# A minibinder against Mycoplasma RimP

The starting design is a 74-residue minibinder that lays its third strand along a strand of the target, the ribosome maturation factor RimP from Mycoplasma. Its second strand reaches toward a target helix, and its first helix approaches from the side. All structures and changes in binding described here are predictions, not measurements.

Target sequence: METIMNIIDEILKKFTTQISYCKWLNTPEGRFLSIELNTHDLKEVNLITKEINNFIDEIDTNVNYYLDIFSKGIDLNIPFDELNNYIDKKIEITLNQPYKDKKVIEIILKENKIDELFGKINNKGQFQKIYIKKDNINKIQKVIFN

Starting design: MRIRVWLDGNRIRVELRERREDGGYRIREESFAADSPDEDPEARARAMADRFEDEGDREEARDLLLALLAARQR

Structure prediction before any mutation:
């Protein structure tokens, strides 16, 4: 078996379109093989990770290794002028001033008014009306289900 | 599932999956041979679990690893 020092070149060759980089990363917890994937889709992330594991195992069946795999991010931000597309959907709102000691809340958006949002928030199993002034909103993000 | 531990052939894999701030995913994974003749499996499981920063994650990973090793015979 050739030296593991060439594993990065072999991974880049094998996964040319699926990854954007592959390099060694030194951290306090140890040395990781750091890989960025060219997808943000969880099913693809899981599949490519499994394929990478199988490929490394083929190169050296006895090597212990650590992977640090990153998918590319997506733009989760919802601009105010797109909020009407999210009526009746869950959104995540980061507030400037907290609501009941939480700076980040999840609501079901019901109405996008001129100066405020109207929605429903789950409070210990009960959905309650909530009105949020737009000037108290730092950012609004899509909610991604696992 | 945030933490997964499984036996993949002769490999034990420990995986921590986190959602990144930018909406992507981070997967930290350790893989090692399950039948190493020179290592105590329980000591190995503890060492792997200790790589997780969060105390709850360490306890969960350790419990899953030890259960997997106990279920794997010989």
């Amino acid at each position: 078996m050739e030296t593991i020092m060439n594993i990065i070149d072999e991974i880049l060759k094998k996964f040319t379109t699926q990854i954007s980089y592959c390099k060694w990363l030194n951290t306090p917890e140890g040395r990781f093989l750091s890989i960025e994937l060219n997808t943000h889709d969880l099913k693809e992330v899981n599949l490519i990770t499994k394929e990478i594991n199988n490929f490394i195992d083929e190169i050296d069946t006895n090597v212990n290794y650590y992977l640090d795999i990153f998918s590319k991010g997506i733009d989760l931000n919802i601009p105010f002028d797109e909020l009407n597309n999210y009526i009746d959907k869950k959104i995540e709102i980061t507030l400037n001033q907290p609501y009941k000691d939480k700076k980040v809340i999840e609501i079901i958006l019901k109405e996008n008014k001129i100066d405020e949002l109207f929605g429903k928030i789950n409070n210990k199993g009960q959905f309650q009306k909530i009105y949020i002034k737009k000037d108290n909103i730092n950012k609004i993000q899509k909610v991604i289900f696992n | 599932m945030r933490i997964r531990v499984w036996l993949d052939g002769n490999r034990i894999r420990v995986e921590l999956r986190e959602r990144r701030e930018d909406g992507g995913y981070r997967i930290r994974e350790e893989s090692f041979a399950a039948d190493s003749p020179d290592e105590d499996p329980e000591a190995r499981a503890r060492a792997m679990a200790d790589r997780f920063e969060d105390e709850g994650d360490r306890e969960e990973a350790r419990d899953l690893l030890l259960a997997l090793l106990a279920a794997r015979q010989r």

## The arginines around the paired strands

Round 1 changes arginine 11 to leucine and arginine 51 to threonine. Arg11 forms a salt bridge with target Asp57 and hydrogen bonds to the backbone of target Asp60, Thr61 and Val63; Arg51 bonds to target Tyr66 and the backbone of target Glu29. This form is predicted to perform worse than the start. No reliable pose emerges, perhaps because neither new side chain can make those long polar links.

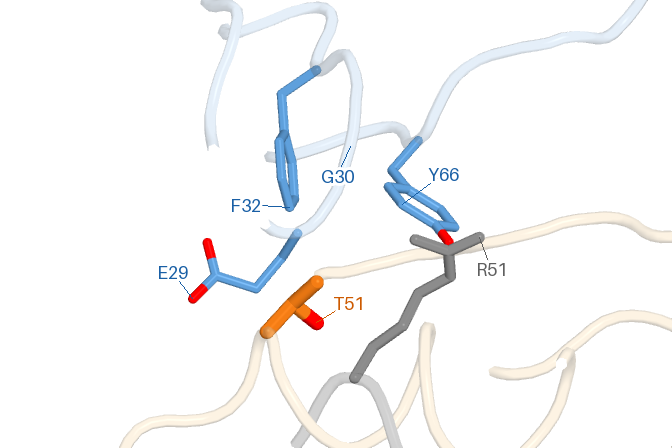
Arginine 51 to threonine near target Glu29, Phe32 and Tyr66, with the old side chain gray, the new one orange and target residues blue. Only one of the repeated predictions is pictured each time, with dashes for its possible hydrogen bonds; the text follows the consensus of the predictions, so the two can differ.

Round 2 changes arginine 13 to glutamine and arginine 20 to phenylalanine. Arg13 touches target Asn53, Asp57 and Tyr65, while Arg20 lies against target Phe70 and bonds to the Ser71 backbone. With these replacements, the modelled hold loosens sharply. The placement becomes uncertain, and losing either the salt bridge to Asp57 or the backbone bond could be responsible.

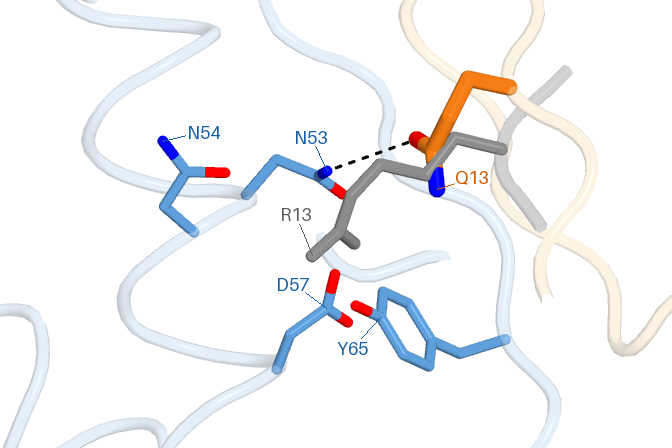
Arginine 13 to glutamine beside target Asn53, Asp57 and Tyr65.

Round 3 changes arginine 11 to asparagine, arginine 26 to leucine and arginine 51 to asparagine. Besides the polar links of Arg11 and Arg51, this involves Arg26, which pairs with target Asp68 and rests on Phe70. The computed verdict is a large loss. There is no dependable pose, plausibly because so much positive charge leaves an acidic surface.

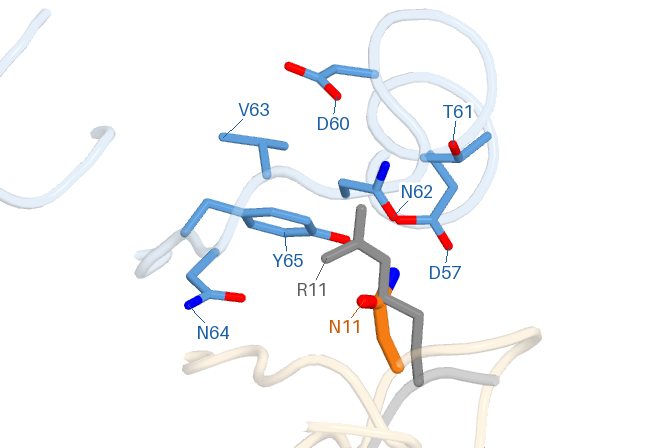
Arginine 11 to asparagine, overlaid on the earlier pose near target Asp57, Asp60, Thr61 and Val63.

## The third strand and its neighbours

Round 4 changes tyrosine 25 to valine and glutamate 30 to lysine. Tyr25 covers target Leu42 and bonds through its backbone to Ser71; Glu30 bonds to target Tyr66. The prediction is reduced binding. With no settled pose, the cause is open, though valine offers Leu42 much less surface.

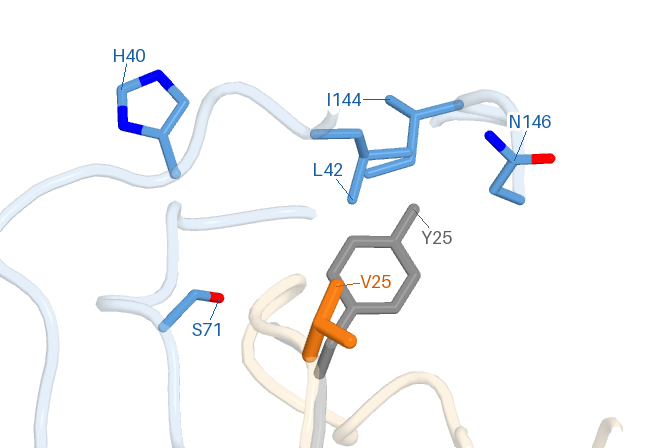
Tyrosine 25 to valine near target His40, Leu42 and Ser71.

Round 5 changes arginine 4 to methionine, glutamate 29 to glutamine and serine 31 to aspartate. Arg4 has no lasting contact, binder Glu29 bonds to target Asn53 and the Leu67 backbone, and Ser31 pairs with and lies against target Tyr65. Modelled engagement is greatly reduced. The binder finds no clear position; one possibility is that a charge fits poorly against the Tyr65 ring.

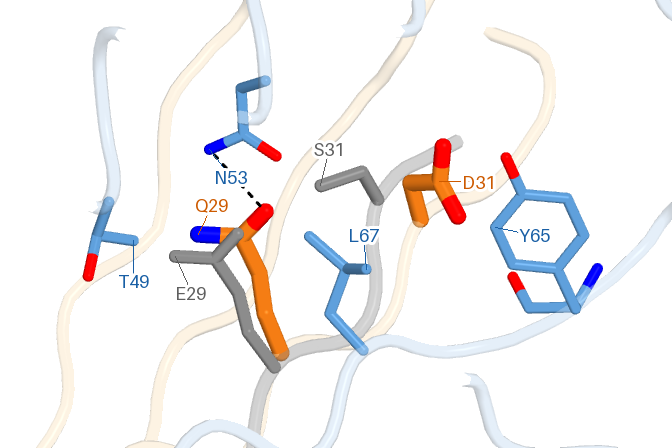
Glutamate 29 to glutamine and serine 31 to aspartate near target Asn53, Tyr65 and Leu67.

Round 6 changes glutamate 29 to glutamine, methionine 48 to phenylalanine and alanine 61 to valine. Of these, only binder Glu29 has steady contacts, with target Asn53 and Leu67. The combination is predicted to enhance affinity greatly and becomes the best design so far. Gln29 keeps the same bonds, Phe48 now reaches target Tyr66, and Val61 stays clear of the target. Aromatic packing and the removal of a charge may both help, but neither is tested alone.

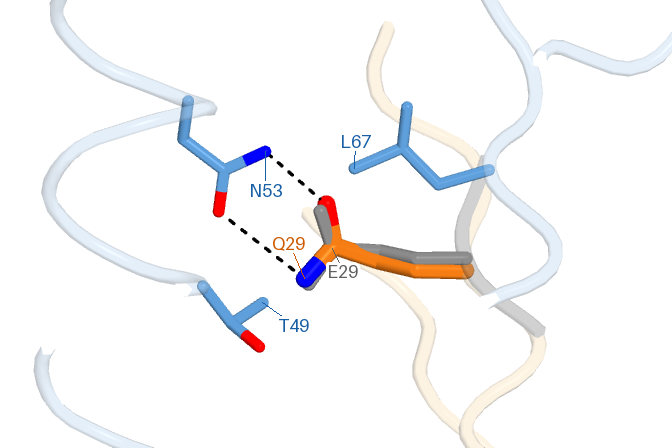
Glutamate 29 to glutamine beside target Thr49, Asn53 and Leu67.

Round 7 changes arginine 13 to lysine and phenylalanine 32 to leucine. Arg13 spans target Asn53, Asp57 and Tyr65, and binder Phe32 rests on target Asn64. This form is predicted to perform far worse than the best design so far. Lys13 keeps the salt bridge and Leu32 still meets Asn64, but the Tyr65 bond disappears and Phe48 leaves target Tyr66. Preserving charge and hydrophobic character is apparently not enough.

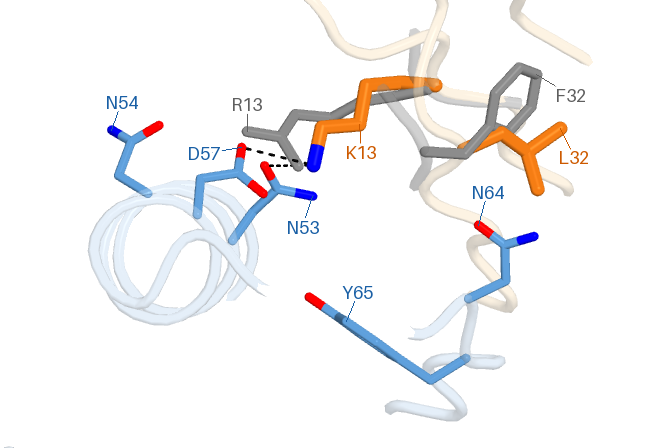
Arginine 13 to lysine and phenylalanine 32 to leucine near target Asp57, Asn64 and Tyr65.

Round 8 changes aspartate 22 to glutamate, glutamine 29 to phenylalanine and glutamate 30 to asparagine. Asp22 meets target Gly73 and the Ile74 backbone, Gln29 bonds to target Asn53 and Leu67, and Glu30 now only grazes target Tyr65 and Tyr66. The expected hold weakens sharply. In a different pose, Glu22 loses contact, Asn30 bonds to target Asp68, and Phe29 sits among target Val45, Thr49 and Ile69. Its backbone pairs with Ile69 instead of Leu67, suggesting that the strand has slipped out of register.

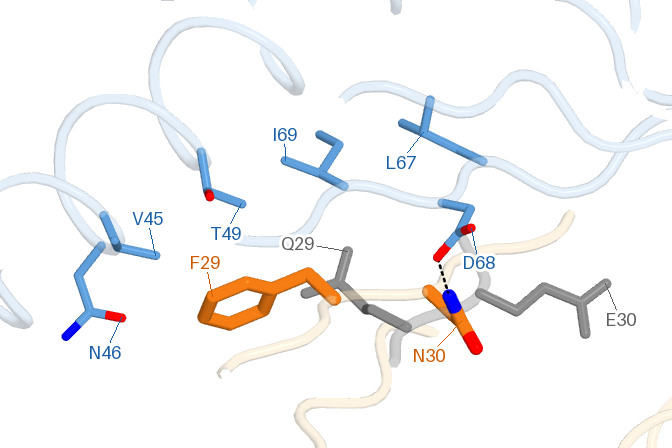
Glutamine 29 to phenylalanine and glutamate 30 to asparagine near target Thr49, Asp68 and Ile69, with the old binder overlaid on the new pose.

Round 9 changes arginine 13 to glutamate and glutamate 30 to glutamine. Arg13 holds its salt bridge to target Asp57, while Glu30 skims target Tyr65 and Tyr66. The computed result is a heavy loss. No trustworthy pose remains, and a negative charge facing Asp57 is the likely difficulty.

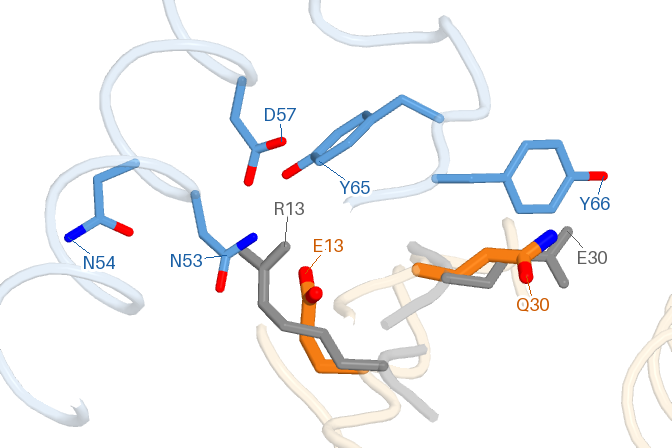
Arginine 13 to glutamate and glutamate 30 to glutamine, overlaid on the earlier pose near target Asp57, Tyr65 and Tyr66.

Round 10 changes glutamine 29 to serine, glutamate 30 to leucine and serine 31 to valine. This stretch runs along target Tyr65 to Leu67, with Gln29 also bonding to Asn53. The predicted call is weaker binding. The backbone pairing and that bond survive, and Leu30 meets target Tyr66. However, Phe48 loses Tyr66, Arg13 and Arg17 lose packing, and binder Asp8 sits near the like charge of target Asp57, which together may outweigh the gains.

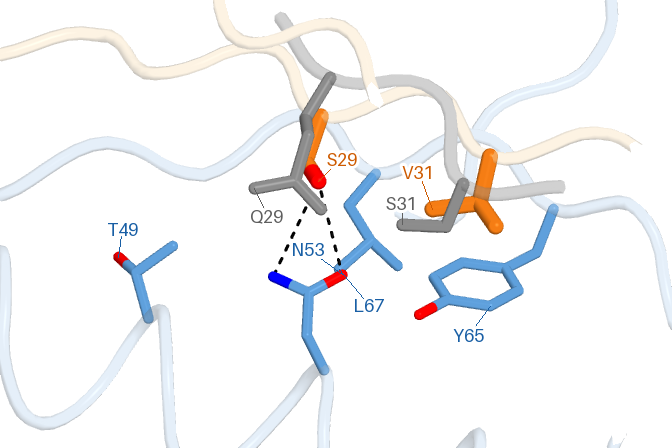
Glutamine 29 to serine and serine 31 to valine near target Asn53, Tyr65 and Leu67.

## The face around target Tyr66

Round 11 changes glycine 24 to serine, glutamate 30 to methionine and arginine 51 to phenylalanine. Gly24 brushes target Ser71 to Gly73, Glu30 brushes target Tyr65 and Tyr66, and Arg51 contacts target Glu29 and Tyr66. Modelled engagement is comparable to the best design so far, which is retained. The pose differs: Ser24 meets target Gly73, Met30 target Phe32 and Asp68, and Phe51 target Glu29 and Phe32. The new packing seems only to offset what is given up.

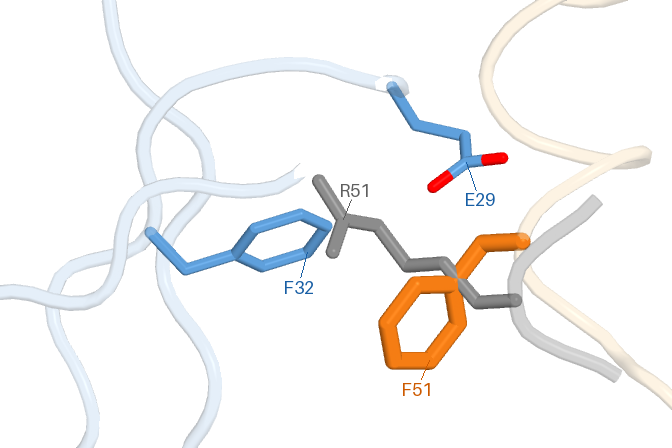
Arginine 51 to phenylalanine near target Glu29 and Phe32, with the old binder overlaid on the new pose.

Round 12 changes arginine 19 to valine and glutamate 30 to isoleucine. Arg19 rests on target Asn146, and Glu30 is in marginal contact with target Tyr65 and Tyr66. The pair is predicted to be affinity-neutral and is not kept. Ile30 settles against Tyr66 while Val19 loses the target, possibly an even trade.

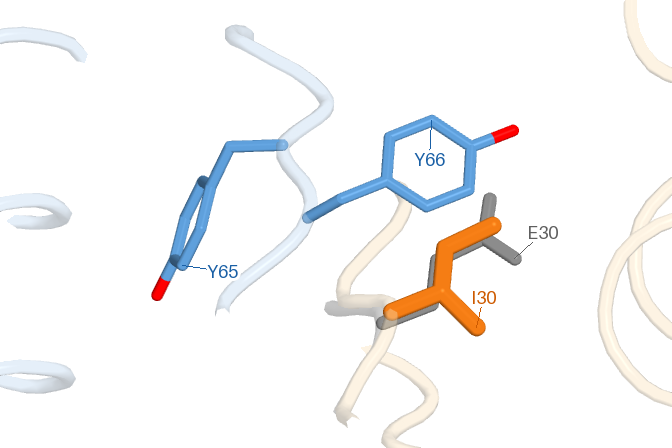
Glutamate 30 to isoleucine beside target Tyr65 and Tyr66.

Round 13 changes glutamate 30 to alanine and arginine 51 to threonine. Both old residues lie by target Tyr66, and Arg51 also bonds to the backbone of target Glu29. This form is predicted to perform better and becomes the best design so far. Ala30 touches Tyr66, Thr51 touches Glu29, Phe48 gains target Phe32, and Ala33 gains target Asn62, though Arg17 loses its bond to target Asn46. Smaller side chains may let this face close more snugly. Thr51 also appeared in round 1, so that loss may owe more to Leu11 or to the earlier background.

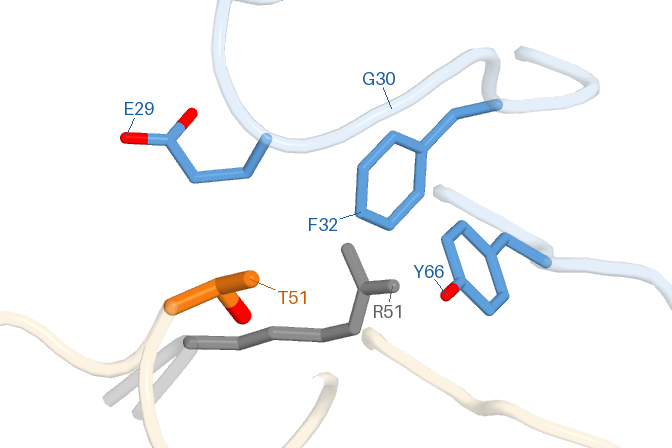
Arginine 51 to threonine near target Glu29, Phe32 and Tyr66.

## The first strand and the start of the third

Round 14 changes aspartate 8 to tyrosine and tyrosine 25 to serine. In the current design Asp8 forms a salt bridge with target Lys50, and Tyr25 still covers target Leu42. With these replacements, the predicted hold slackens greatly. The pose is unresolved; as in round 4, a small residue at 25 may leave Leu42 uncovered, and the Lys50 pairing is also removed.

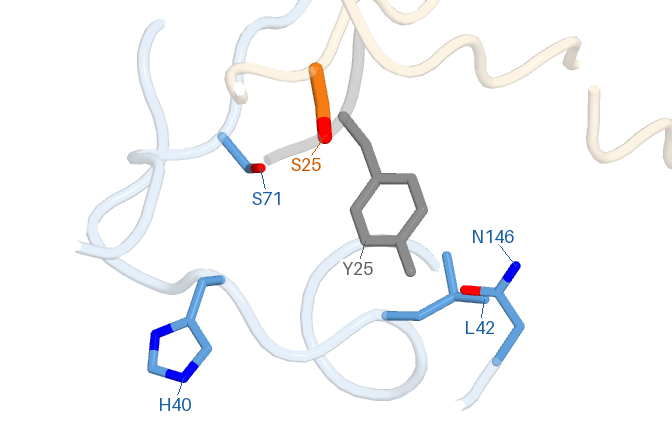
Tyrosine 25 to serine, overlaid on the earlier pose near target His40, Leu42 and Ser71.

Round 15 changes aspartate 8 to tyrosine and arginine 26 to glutamine. These residues pair with target Lys50 and Asp68, respectively. The computed verdict is a large loss. No firm placement is found, probably reflecting the missing charge pairs, whose shares cannot be separated.

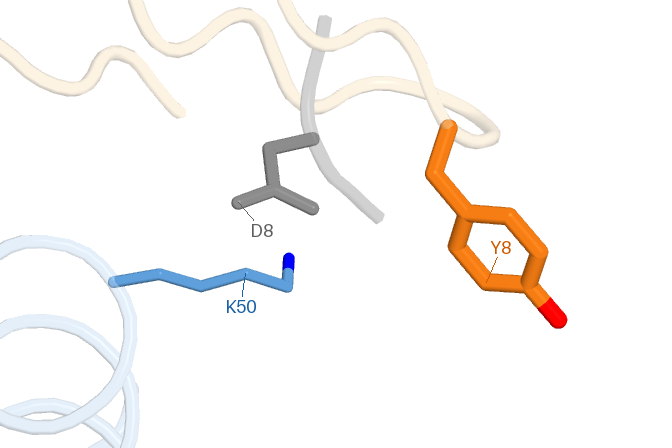
Aspartate 8 to tyrosine, overlaid on the earlier pose beside target Lys50.

## The second strand and the helix behind it

Round 16 changes arginine 11 to methionine and arginine 17 to isoleucine. Arg11 ties target Asp57 to the following loop, and Arg17 lies on target Leu42. The prediction is essentially unchanged binding, and the pair is not kept. Met11 only grazes target Asp57, Val63 and Tyr65, and Ile17 grazes target Asn46. The contacts do not explain this tolerance, but Arg11 is evidently not indispensable.

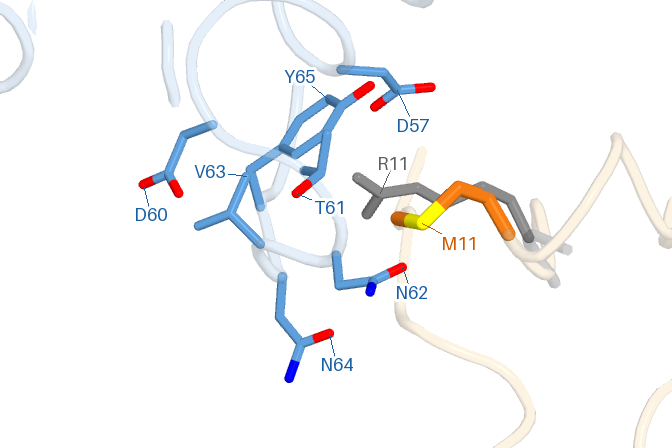
Arginine 11 to methionine near target Asp57, Val63 and Tyr65.

Round 17 changes arginine 11 to leucine, arginine 17 to leucine and proline 37 to serine. The arginines contact the target's Asp57 region and Leu42, while Pro37 has no regular partner. Modelled engagement drops steeply. The pose shifts, Leu17 meets target Phe145, and Leu11 and Ser37 make no steady contact. Arg13 and Ser31 both lose their bonds to target Tyr65, suggesting that this end peels away. Branched leucine may fit position 11 less well than flexible methionine, though the other replacements could contribute.

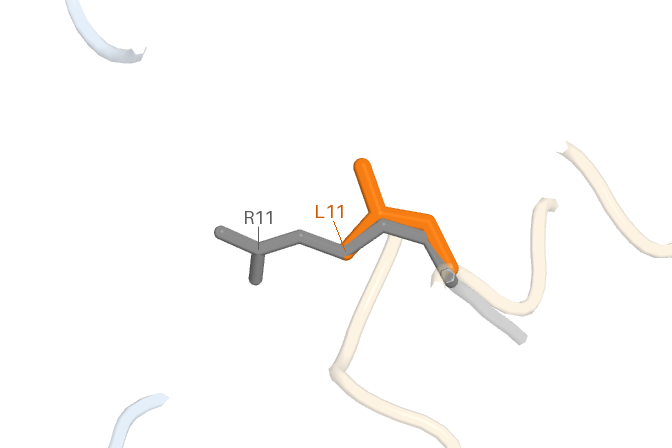
Arginine 11 to leucine, with the old binder overlaid on the new pose and no target residue near enough to draw.

Round 18 changes arginine 11 to leucine and serine 31 to glutamate. Arg11 bonds to target Asp57 and the adjoining loop, and Ser31 lies against target Tyr65. The pair is predicted to reduce affinity greatly. No convincing pose forms. Both Leu11 and an acid at 31 have accompanied earlier losses, so either may be responsible.

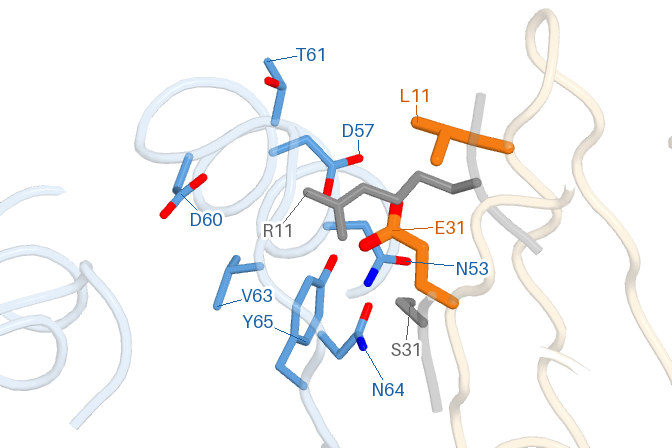
Arginine 11 to leucine and serine 31 to glutamate, overlaid on the earlier pose near target Asp57, Val63 and Tyr65.

Round 19 changes glutamate 18 to threonine and leucine 64 to glutamate, in the binder's second strand and second helix. Neither old residue has a steady target contact. This form is predicted to perform better and becomes the best design so far. The new residues also stay off the target, so contacts offer no explanation; an effect on the binder's own fold is possible.

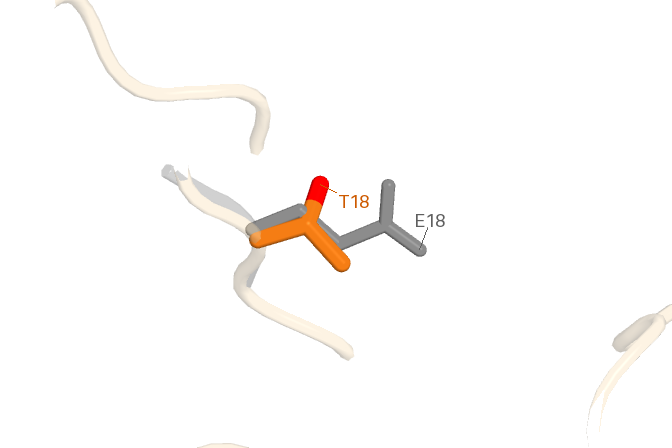
Glutamate 18 to threonine, with no target residue near enough to draw.

## What the target wants

The best design overall comes from round 19 and is predicted to bind far better than the start. It carries Gln29, Phe48 and Val61 from round 6, Ala30 and Thr51 from round 13, and Thr18 and Glu64 from round 19.

Final design: MRIRVWLDGNRIRVELRTRREDGGYRIRQASFAADSPDEDPEARARAFADTFEDEGDREEVRDELLALLAARQR

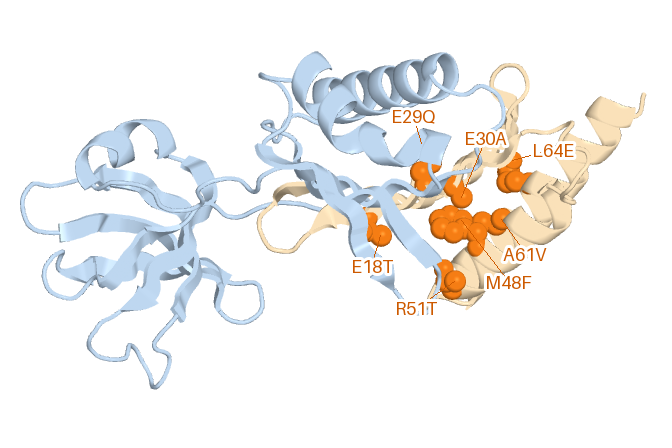
The final complex, with the target pale blue, the binder pale orange and side chains that differ from the start as orange spheres.

The predictions favor a strand held in register along target Tyr65 to Ser71, through the backbones of binder Tyr25, Ile27, Gln29 and Ser31, with Asp22 extending the pairing to target Ile74. Around it, they favor binder Arg13 at target Asp57, Arg26 at Asp68, Arg20 at Phe70, the Tyr25 ring over Leu42 and Asp8 near Lys50. Arg11 suits the target's Asp57 region, although methionine is tolerated alongside Ile17. The aromatic patch of target Tyr66 and Phe32 is best served by phenylalanine at binder position 48, with small residues at 30 and 51.

Every replacement here was tested in company, so the warnings are inferences. The predictions disfavor replacing binder Arg13, even with lysine, removing the charges at 8 or 26, shrinking Tyr25, and placing leucine at 11, phenylalanine at 29 or an acid at 31.